# Nanobody variants against a predicted transcriptional regulator from Bacteroidales

The target was a predicted transcriptional regulator from Bacteroidales.

Target sequence, possibly a single domain: MKKLTDKELQIMEVLWENGSLSTRDIIQHLPDTTSHFNTIATYIRRLEQHGMIKHQELSPRFYTYQAAVSREQYVSYINKESITRFFDGSYMDFISRLVKHHEVSVDELKELIRMVEEE

Starting nanobody, numbered sequentially along the chain: QLQLVESGGGLVQAGGSMRLSCAASGSIKGYPMGWHRQAPGKQRELVAAIAGTDTYYDDSVKGRFTISRDNTKNTVYLQMNSLKVEDTAVYYCARIVQPGGKPDYWGQGTQVTVSS

Structure prediction before any mutation:
Amino acid sequence: MKKLTDKELQIMEVLWENGSLSTRDIIQHLPDTTSHFNTIATYIRRLEQHGMIKHQELSPRFYTYQAAVSREQYVSYINKESITRFFDGSYMDFISRLVKHHEVSVDELKELIRMVEEE
Amino acid sequence: QLQLVESGGGLVQAGGSMRLSCAASGSIKGYPMGWHRQAPGKQRELVAAIAGTDTYYDDSVKGRFTISRDNTKNTVYLQMNSLKVEDTAVYYCARIVQPGGKPDYWGQGTQVTVSS
């Protein structure tokens, strides 16, 4: 699995939210883009080649696409890649740096611990 | 386990109209849905399909049949107008998820008989 470009991620987000869609419907759901149909079709083909989406042929003239990789699977991949590359594989180092840079407060960490302990 | 239940079939005169309904026991949002039919002695064939806002119709019914869906009611409809005797068949609702466009759940079917 590879990190997606911004356009590829936009397409995946449309499919994760909407399920199976034709190329035309995917384009209609994309945020204010001037991309031509053929450009979007090229991104869709690449995503399928890389295993991110799969197609269904409902009839010879009716094709749809759906995500083959869930949003959760992709997020897990990206998180693992970041931890491996930038934090020496240490989730503790990652969390510590979030706190040191004020991206997560100590109070937020206490709330997370409380939520886990309530299981 | 998803259940699909068709209703609305029956006897109708040629030139008449009929509306079929397919009630799903669970969410069908995000899934392509189809209406298939099987005439006596023939293979089951796709008549109409809907995915998102896109629809498909077999050439034999184009302009006469309309597929629609109401995701809040988990229901798919087939409006059949200008019915012909050759439209006589058992009509099946299906949910489509498999690669290659194959259904994973079928209804039990509803008989449509068009008389001259």

Every structure and effect on binding described here was computed rather than measured.

## A51T, T53G and V97S

In the binder's CDR2, A51 only grazed the target, while T53 hydrogen-bonded to target D25 through both backbone and side chain. In CDR3, V97 made a backbone hydrogen bond to target Q56. With all three mutations, predicted binding was stronger, and this candidate became the working design.

T51 hydrogen-bonded to target D25 and packed against target F62. G53 kept the backbone bond, whereas S97 lost its own. Binder G52 also gained a backbone bond to D25, and binder D54 packed against target R24. Threonine's hydroxyl and methyl groups plausibly suited a site between an acid and an aromatic ring, although no single mutation could be credited.

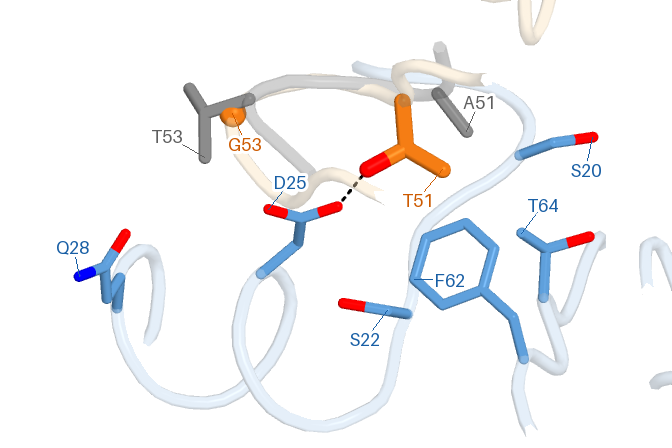
A51T and T53G near target D25 and F62, with old side chains gray, new ones orange and target residues blue. In every panel, a dashed line is a polar contact in that particular model; some don't hold up in repeat predictions, and the text doesn't count them.

## T55R

Binder T55, in CDR2, made only glancing contact with target F62. Arginine left computed binding about the same and was not kept. It reached F62 no better, and binder G52 lost its backbone bond to target D25. The side chain at this position appeared to contribute little.

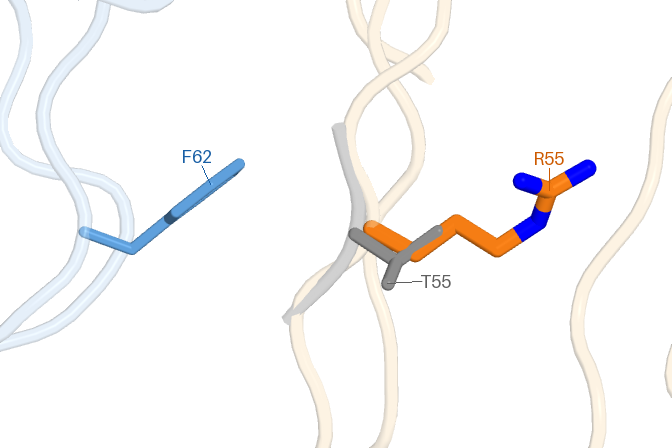
T55R beside target F62.

## T51L

Leucine replaced binder T51, which had bridged target D25 and F62. The candidate scored far below the working design and was dropped. No reliable bound arrangement was predicted, so its contacts were unknown. Leucine lacks a hydroxyl, but so did the starting alanine, which made excess bulk the likelier problem.

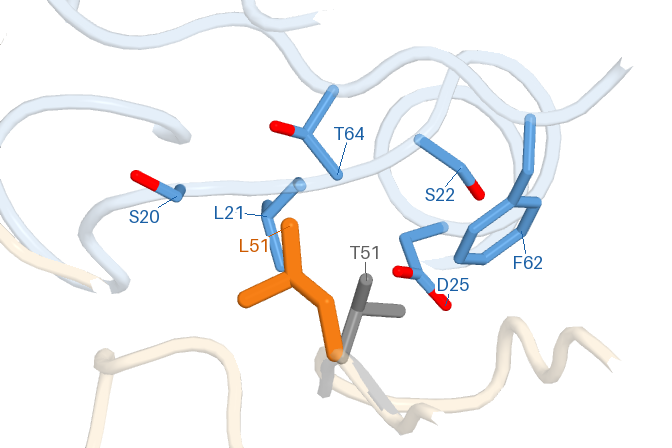
T51L laid onto the earlier design's pose, near target S22, D25 and F62.

## T51S, P99S and G100E

This candidate changed binder T51, the partner of target D25 and F62, together with CDR3 residues P99 and G100, which both brushed target Q56. Computed binding went down sharply, and none of the mutations was retained.

The binder could not be placed with confidence. Serine would remove threonine's methyl group, and replacing both a proline and a glycine could reshape CDR3, but these possibilities could not be separated.

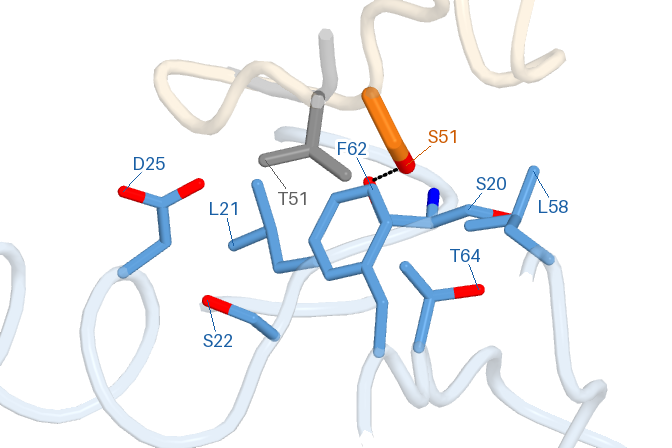
T51S among target S22, D25, F62 and T64.

## G52D

G52 in the binder's CDR2 contacted target D25 through a backbone hydrogen bond. Aspartate was predicted to improve binding, and G52D joined the working design.

D52 packed against target L21 and hydrogen-bonded to target H29, which lies about one helical turn from D25. The backbone bond was lost, and the new carboxylate sat close to the like charge of D25. The added contacts apparently outweighed both costs.

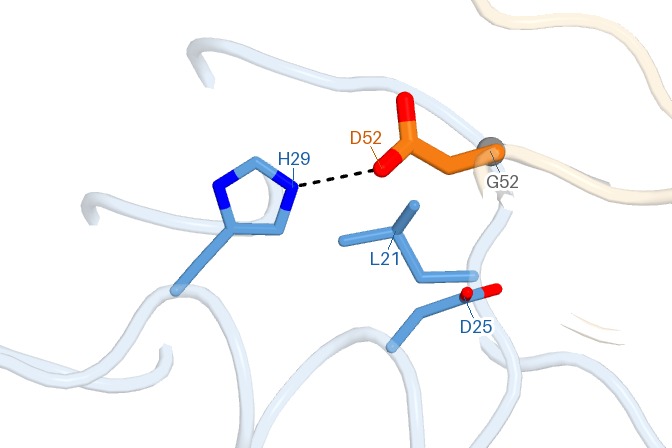
G52D with target L21, D25 and H29.

## I96W

Binder I96, in CDR3, rested against L58 on a target strand. The calculation favored tryptophan, which was carried forward.

W96 covered target Q56 as well as L58. Elsewhere, binder P99 came to lie against target K54 and Q66, and binder A49 against target F62. The broad indole ring probably spanned more of the strand surface than isoleucine could, and may have helped seat the rest of CDR3.

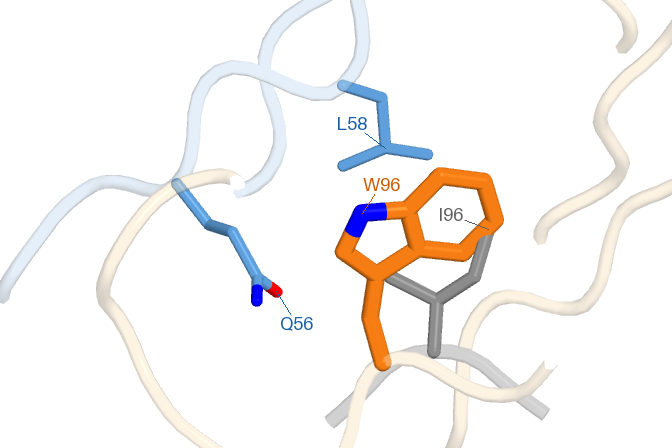
I96W with target Q56 and L58.

## G53T

Binder G53, which held target D25 by a backbone hydrogen bond, was returned to the starting threonine. Predicted binding was essentially unchanged, so glycine stayed. T53 kept the backbone bond and added hydrogen bonds to target D25 and Q28. These may have done little more than replace bonds to water.

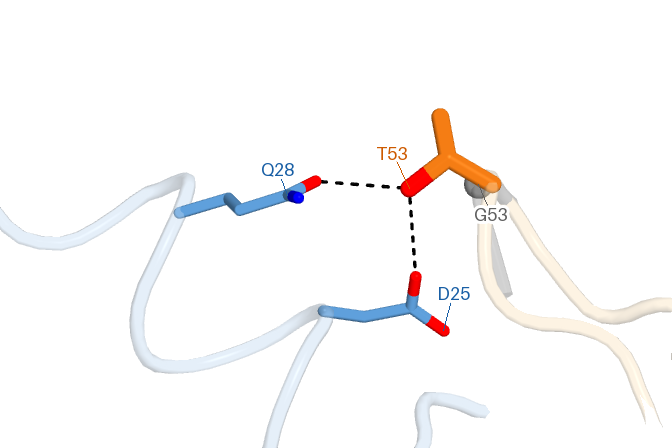
G53T beside target D25 and Q28.

## D54Y

In CDR2, binder D54 formed a salt bridge with target R24, a hydrogen bond to target S22 and a backbone bond to target D25. It also packed against the target's S22, R24 and F62. With tyrosine, predicted binding was far weaker, and the aspartate was retained.

Y54 lay against R24, D25 and F62 but made none of the polar bonds. The site appeared to need a compact, negatively charged group that could engage the arginine and serine together, a role that aromatic packing did not fill.

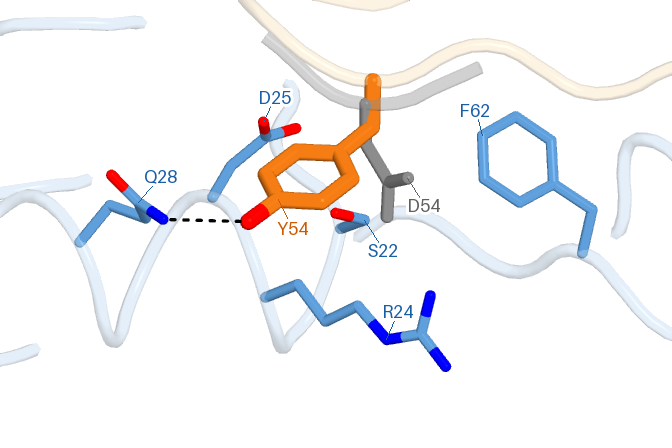
D54Y among target S22, R24, D25 and F62.

## Y56Q

The ring of binder Y56, in CDR2, leaned on target S59 and F62. The glutamine candidate scored about level with the working design and was not adopted.

Binder Q56 hydrogen-bonded to S59 and still touched F62. Binder T51 gained packing with target T64, and binder D52 gained packing and a backbone bond with target D25. An aromatic ring thus seemed dispensable here.

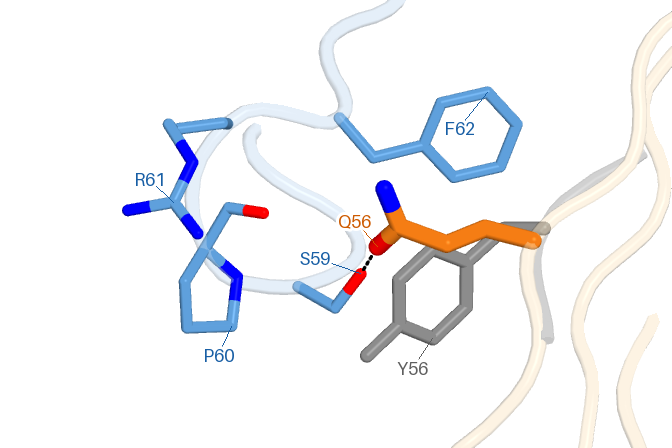
Y56Q near target S59, P60, R61 and F62.

## P99A

Binder P99 sat against target K54 and Q66. Alanine had no clear effect on computed binding, and proline remained.

A99 scarcely reached either residue. The backbone bond to target Q56 passed from binder Q98 to S97, while binder T51 and D52 packed against target T64 and D25, respectively. These small adjustments may have offset the lost proline contacts.

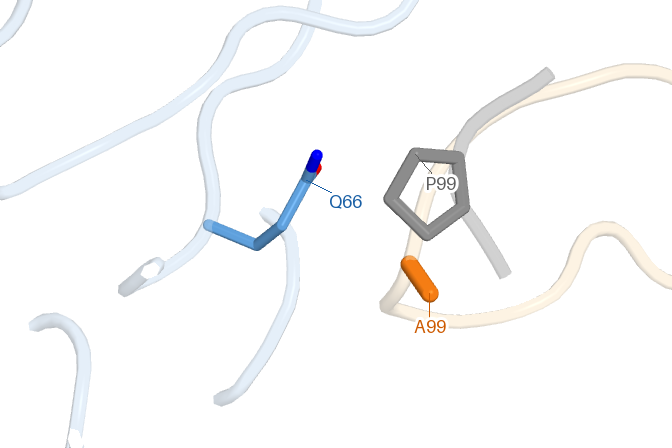
P99A beside target Q66, with the old binder laid onto the new pose.

## G53A

Alanine replaced binder G53, whose backbone bonded to target D25. The calculation neither favored nor disfavored it, leaving the working design as it was.

A53 preserved that bond. Binder D52 gained packing and a backbone bond with D25, and binder G100 paired its backbone with that of target H55, but binder P32 lost contact with target L58. Since glycine, alanine and threonine fared alike, the side chain at position 53 seemed to matter little.

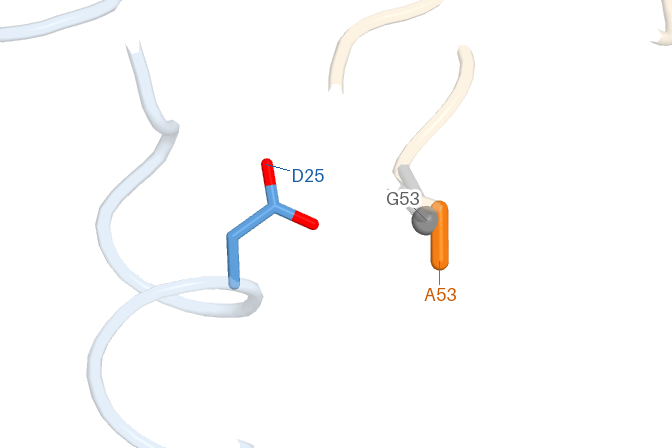
G53A beside target D25.

## P99D

Binder P99, which packed against target K54 and Q66, was changed to aspartate. Predicted binding stayed about where it was, and the mutation was set aside.

D99 formed a salt bridge with K54. The neighboring contacts shifted as they had with P99A, and binder A49 also lost its packing with target F62. The charge pair may have only repaid the cost of lost packing and displaced water.

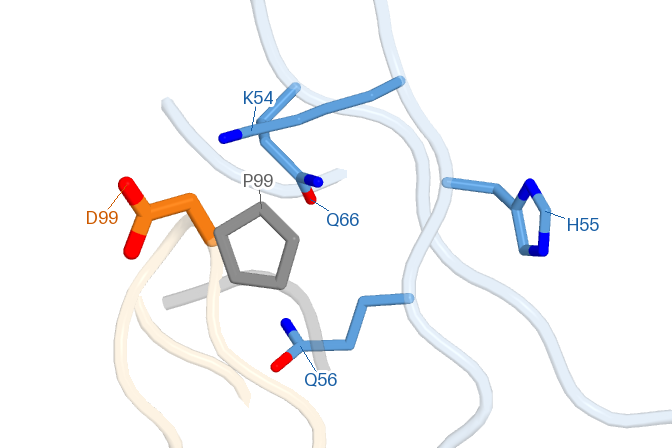
P99D near target K54, H55, Q56 and Q66.

## P99S

Serine was next placed at binder position 99, where proline contacted target K54 and Q66. This candidate scored on a par with the working design and did not replace it.

S99 only skimmed target Q56 and Q66, and binder S97 again took over the backbone bond from Q98. This tolerance suggested that T51S or G100E lay behind the drop in the earlier triple mutant, although that candidate had a different background.

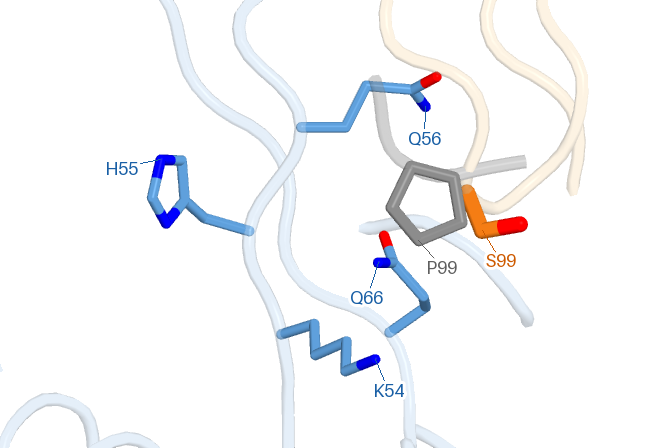
P99S near target K54, H55, Q56 and Q66.

## P32K, Y56L and W96I

Binder P32, in CDR1, packed against target S20 and L58. Binder Y56 contacted target S59 and F62, and binder W96 covered target Q56 and L58. Mutating all three was predicted to impair binding severely, and the candidate was discarded.

No dependable complex emerged. The mutations altered packing in every CDR, removing the favored tryptophan and introducing a charge near the hydrophobic L58. Disruption around that leucine was a plausible cause, but each mutation's share was unknown.

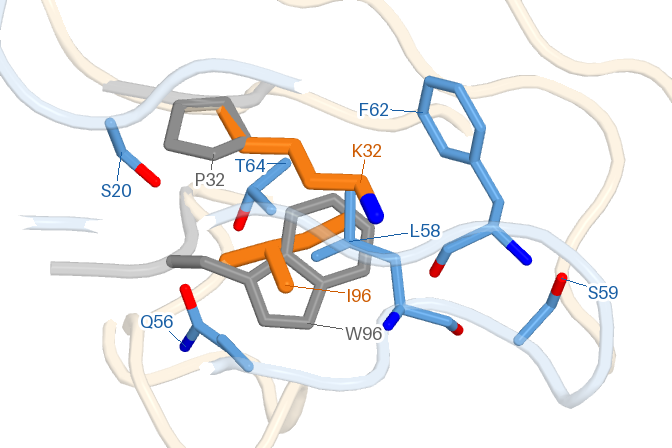
P32K and W96I laid onto the earlier design's pose, near target S20, Q56 and L58.

## W96L

Leucine replaced binder W96, whose ring lay across target Q56 and L58. Computed binding went down, so tryptophan was kept.

L96 made only marginal contact with L58. Binder Q98 lost its backbone bond to target Q56, and binder A49 and P99 lost their packing with target F62 and Q66, respectively. As isoleucine had also scored below tryptophan, hydrophobicity alone seemed insufficient without a large, flat side chain.

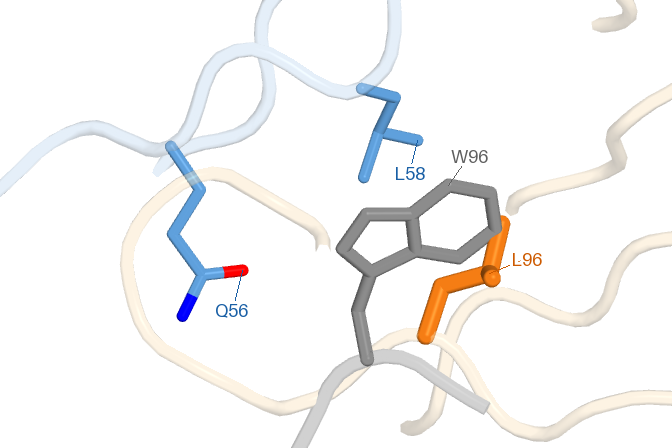
W96L with target Q56 and L58.

## Y56H, W96V and G101Q

Before mutation, binder Y56 packed against target S59 and F62, and binder W96 against target Q56 and L58. G101, in CDR3, lightly touched target Q56 and E57. The combination was strongly disfavored by the calculation and was not carried forward.

H56 kept both contacts and added a hydrogen bond to S59. V96 still reached target Q56 and L58, while Q101 had no consistent partner. Valine's smaller surface fitted the pattern at position 96, but the largely preserved contacts did not explain so large a drop.

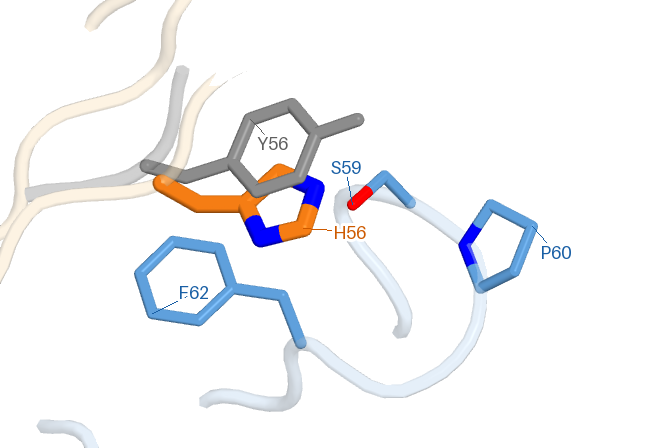
Y56H near target S59, P60 and F62.

## D52N, G53T and G101L

Binder D52 contacted target L21 and H29 while lying near the like charge of target D25. Binder G53 made a backbone bond to D25, and binder G101 grazed target Q56 and E57. The triple mutant scored far below the working design, which was retained.

N52 kept the L21 and H29 contacts without the charge repulsion. T53 hydrogen-bonded to target D25 and Q28 but lacked the backbone bond, and L101 packed against E57. These contacts did not account for the size of the loss. G53T alone had been neutral, which pointed to D52N, G101L or an interaction among the mutations.

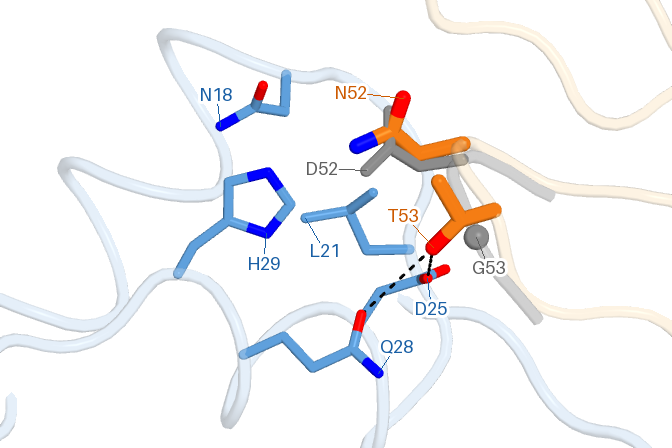
D52N and G53T near target L21, D25, Q28 and H29.

## The resulting design and the target's preferences

The best design carried A51T, G52D, T53G, I96W and V97S. Its predicted binding was far stronger than that of the starting nanobody, and its interface was modelled with moderate confidence.

Final sequence: QLQLVESGGGLVQAGGSMRLSCAASGSIKGYPMGWHRQAPGKQRELVAAITDGDTYYDDSVKGRFTISRDNTKNTVYLQMNSLKVEDTAVYYCARWSQPGGKPDYWGQGTQVTVSS

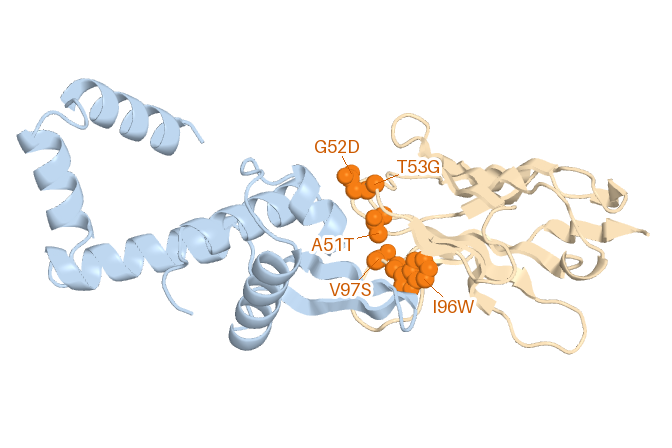
The whole final complex, with the target pale blue, the binder pale orange and side chains that differ from the start as orange spheres.

The predictions favored a binder that met the target's S22, R24, D25 and H29 with short polar side chains in CDR2. These were aspartate at binder position 54 for the salt bridge, aspartate at 52 to reach L21 and H29, and threonine at 51 between D25 and F62. On the target strand, they favored a broad aromatic residue, binder W96, over Q56 and L58. Binder G30 and P32 against target S20, and a salt bridge from framework D59 to target R61, also featured in the model but were not tested individually.

Binder positions 53, 55, 56 and 99 tolerated the single mutations tried, and extra hydrogen bonds or a salt bridge there brought no computed gain. The predictions argued against a bulky residue at 51, trading the charge at 54 for aromatic packing, and smaller aliphatic residues at 96. Replacing binder P32, G100 or G101 was disfavored only in combinations, so the case for preserving them was less certain.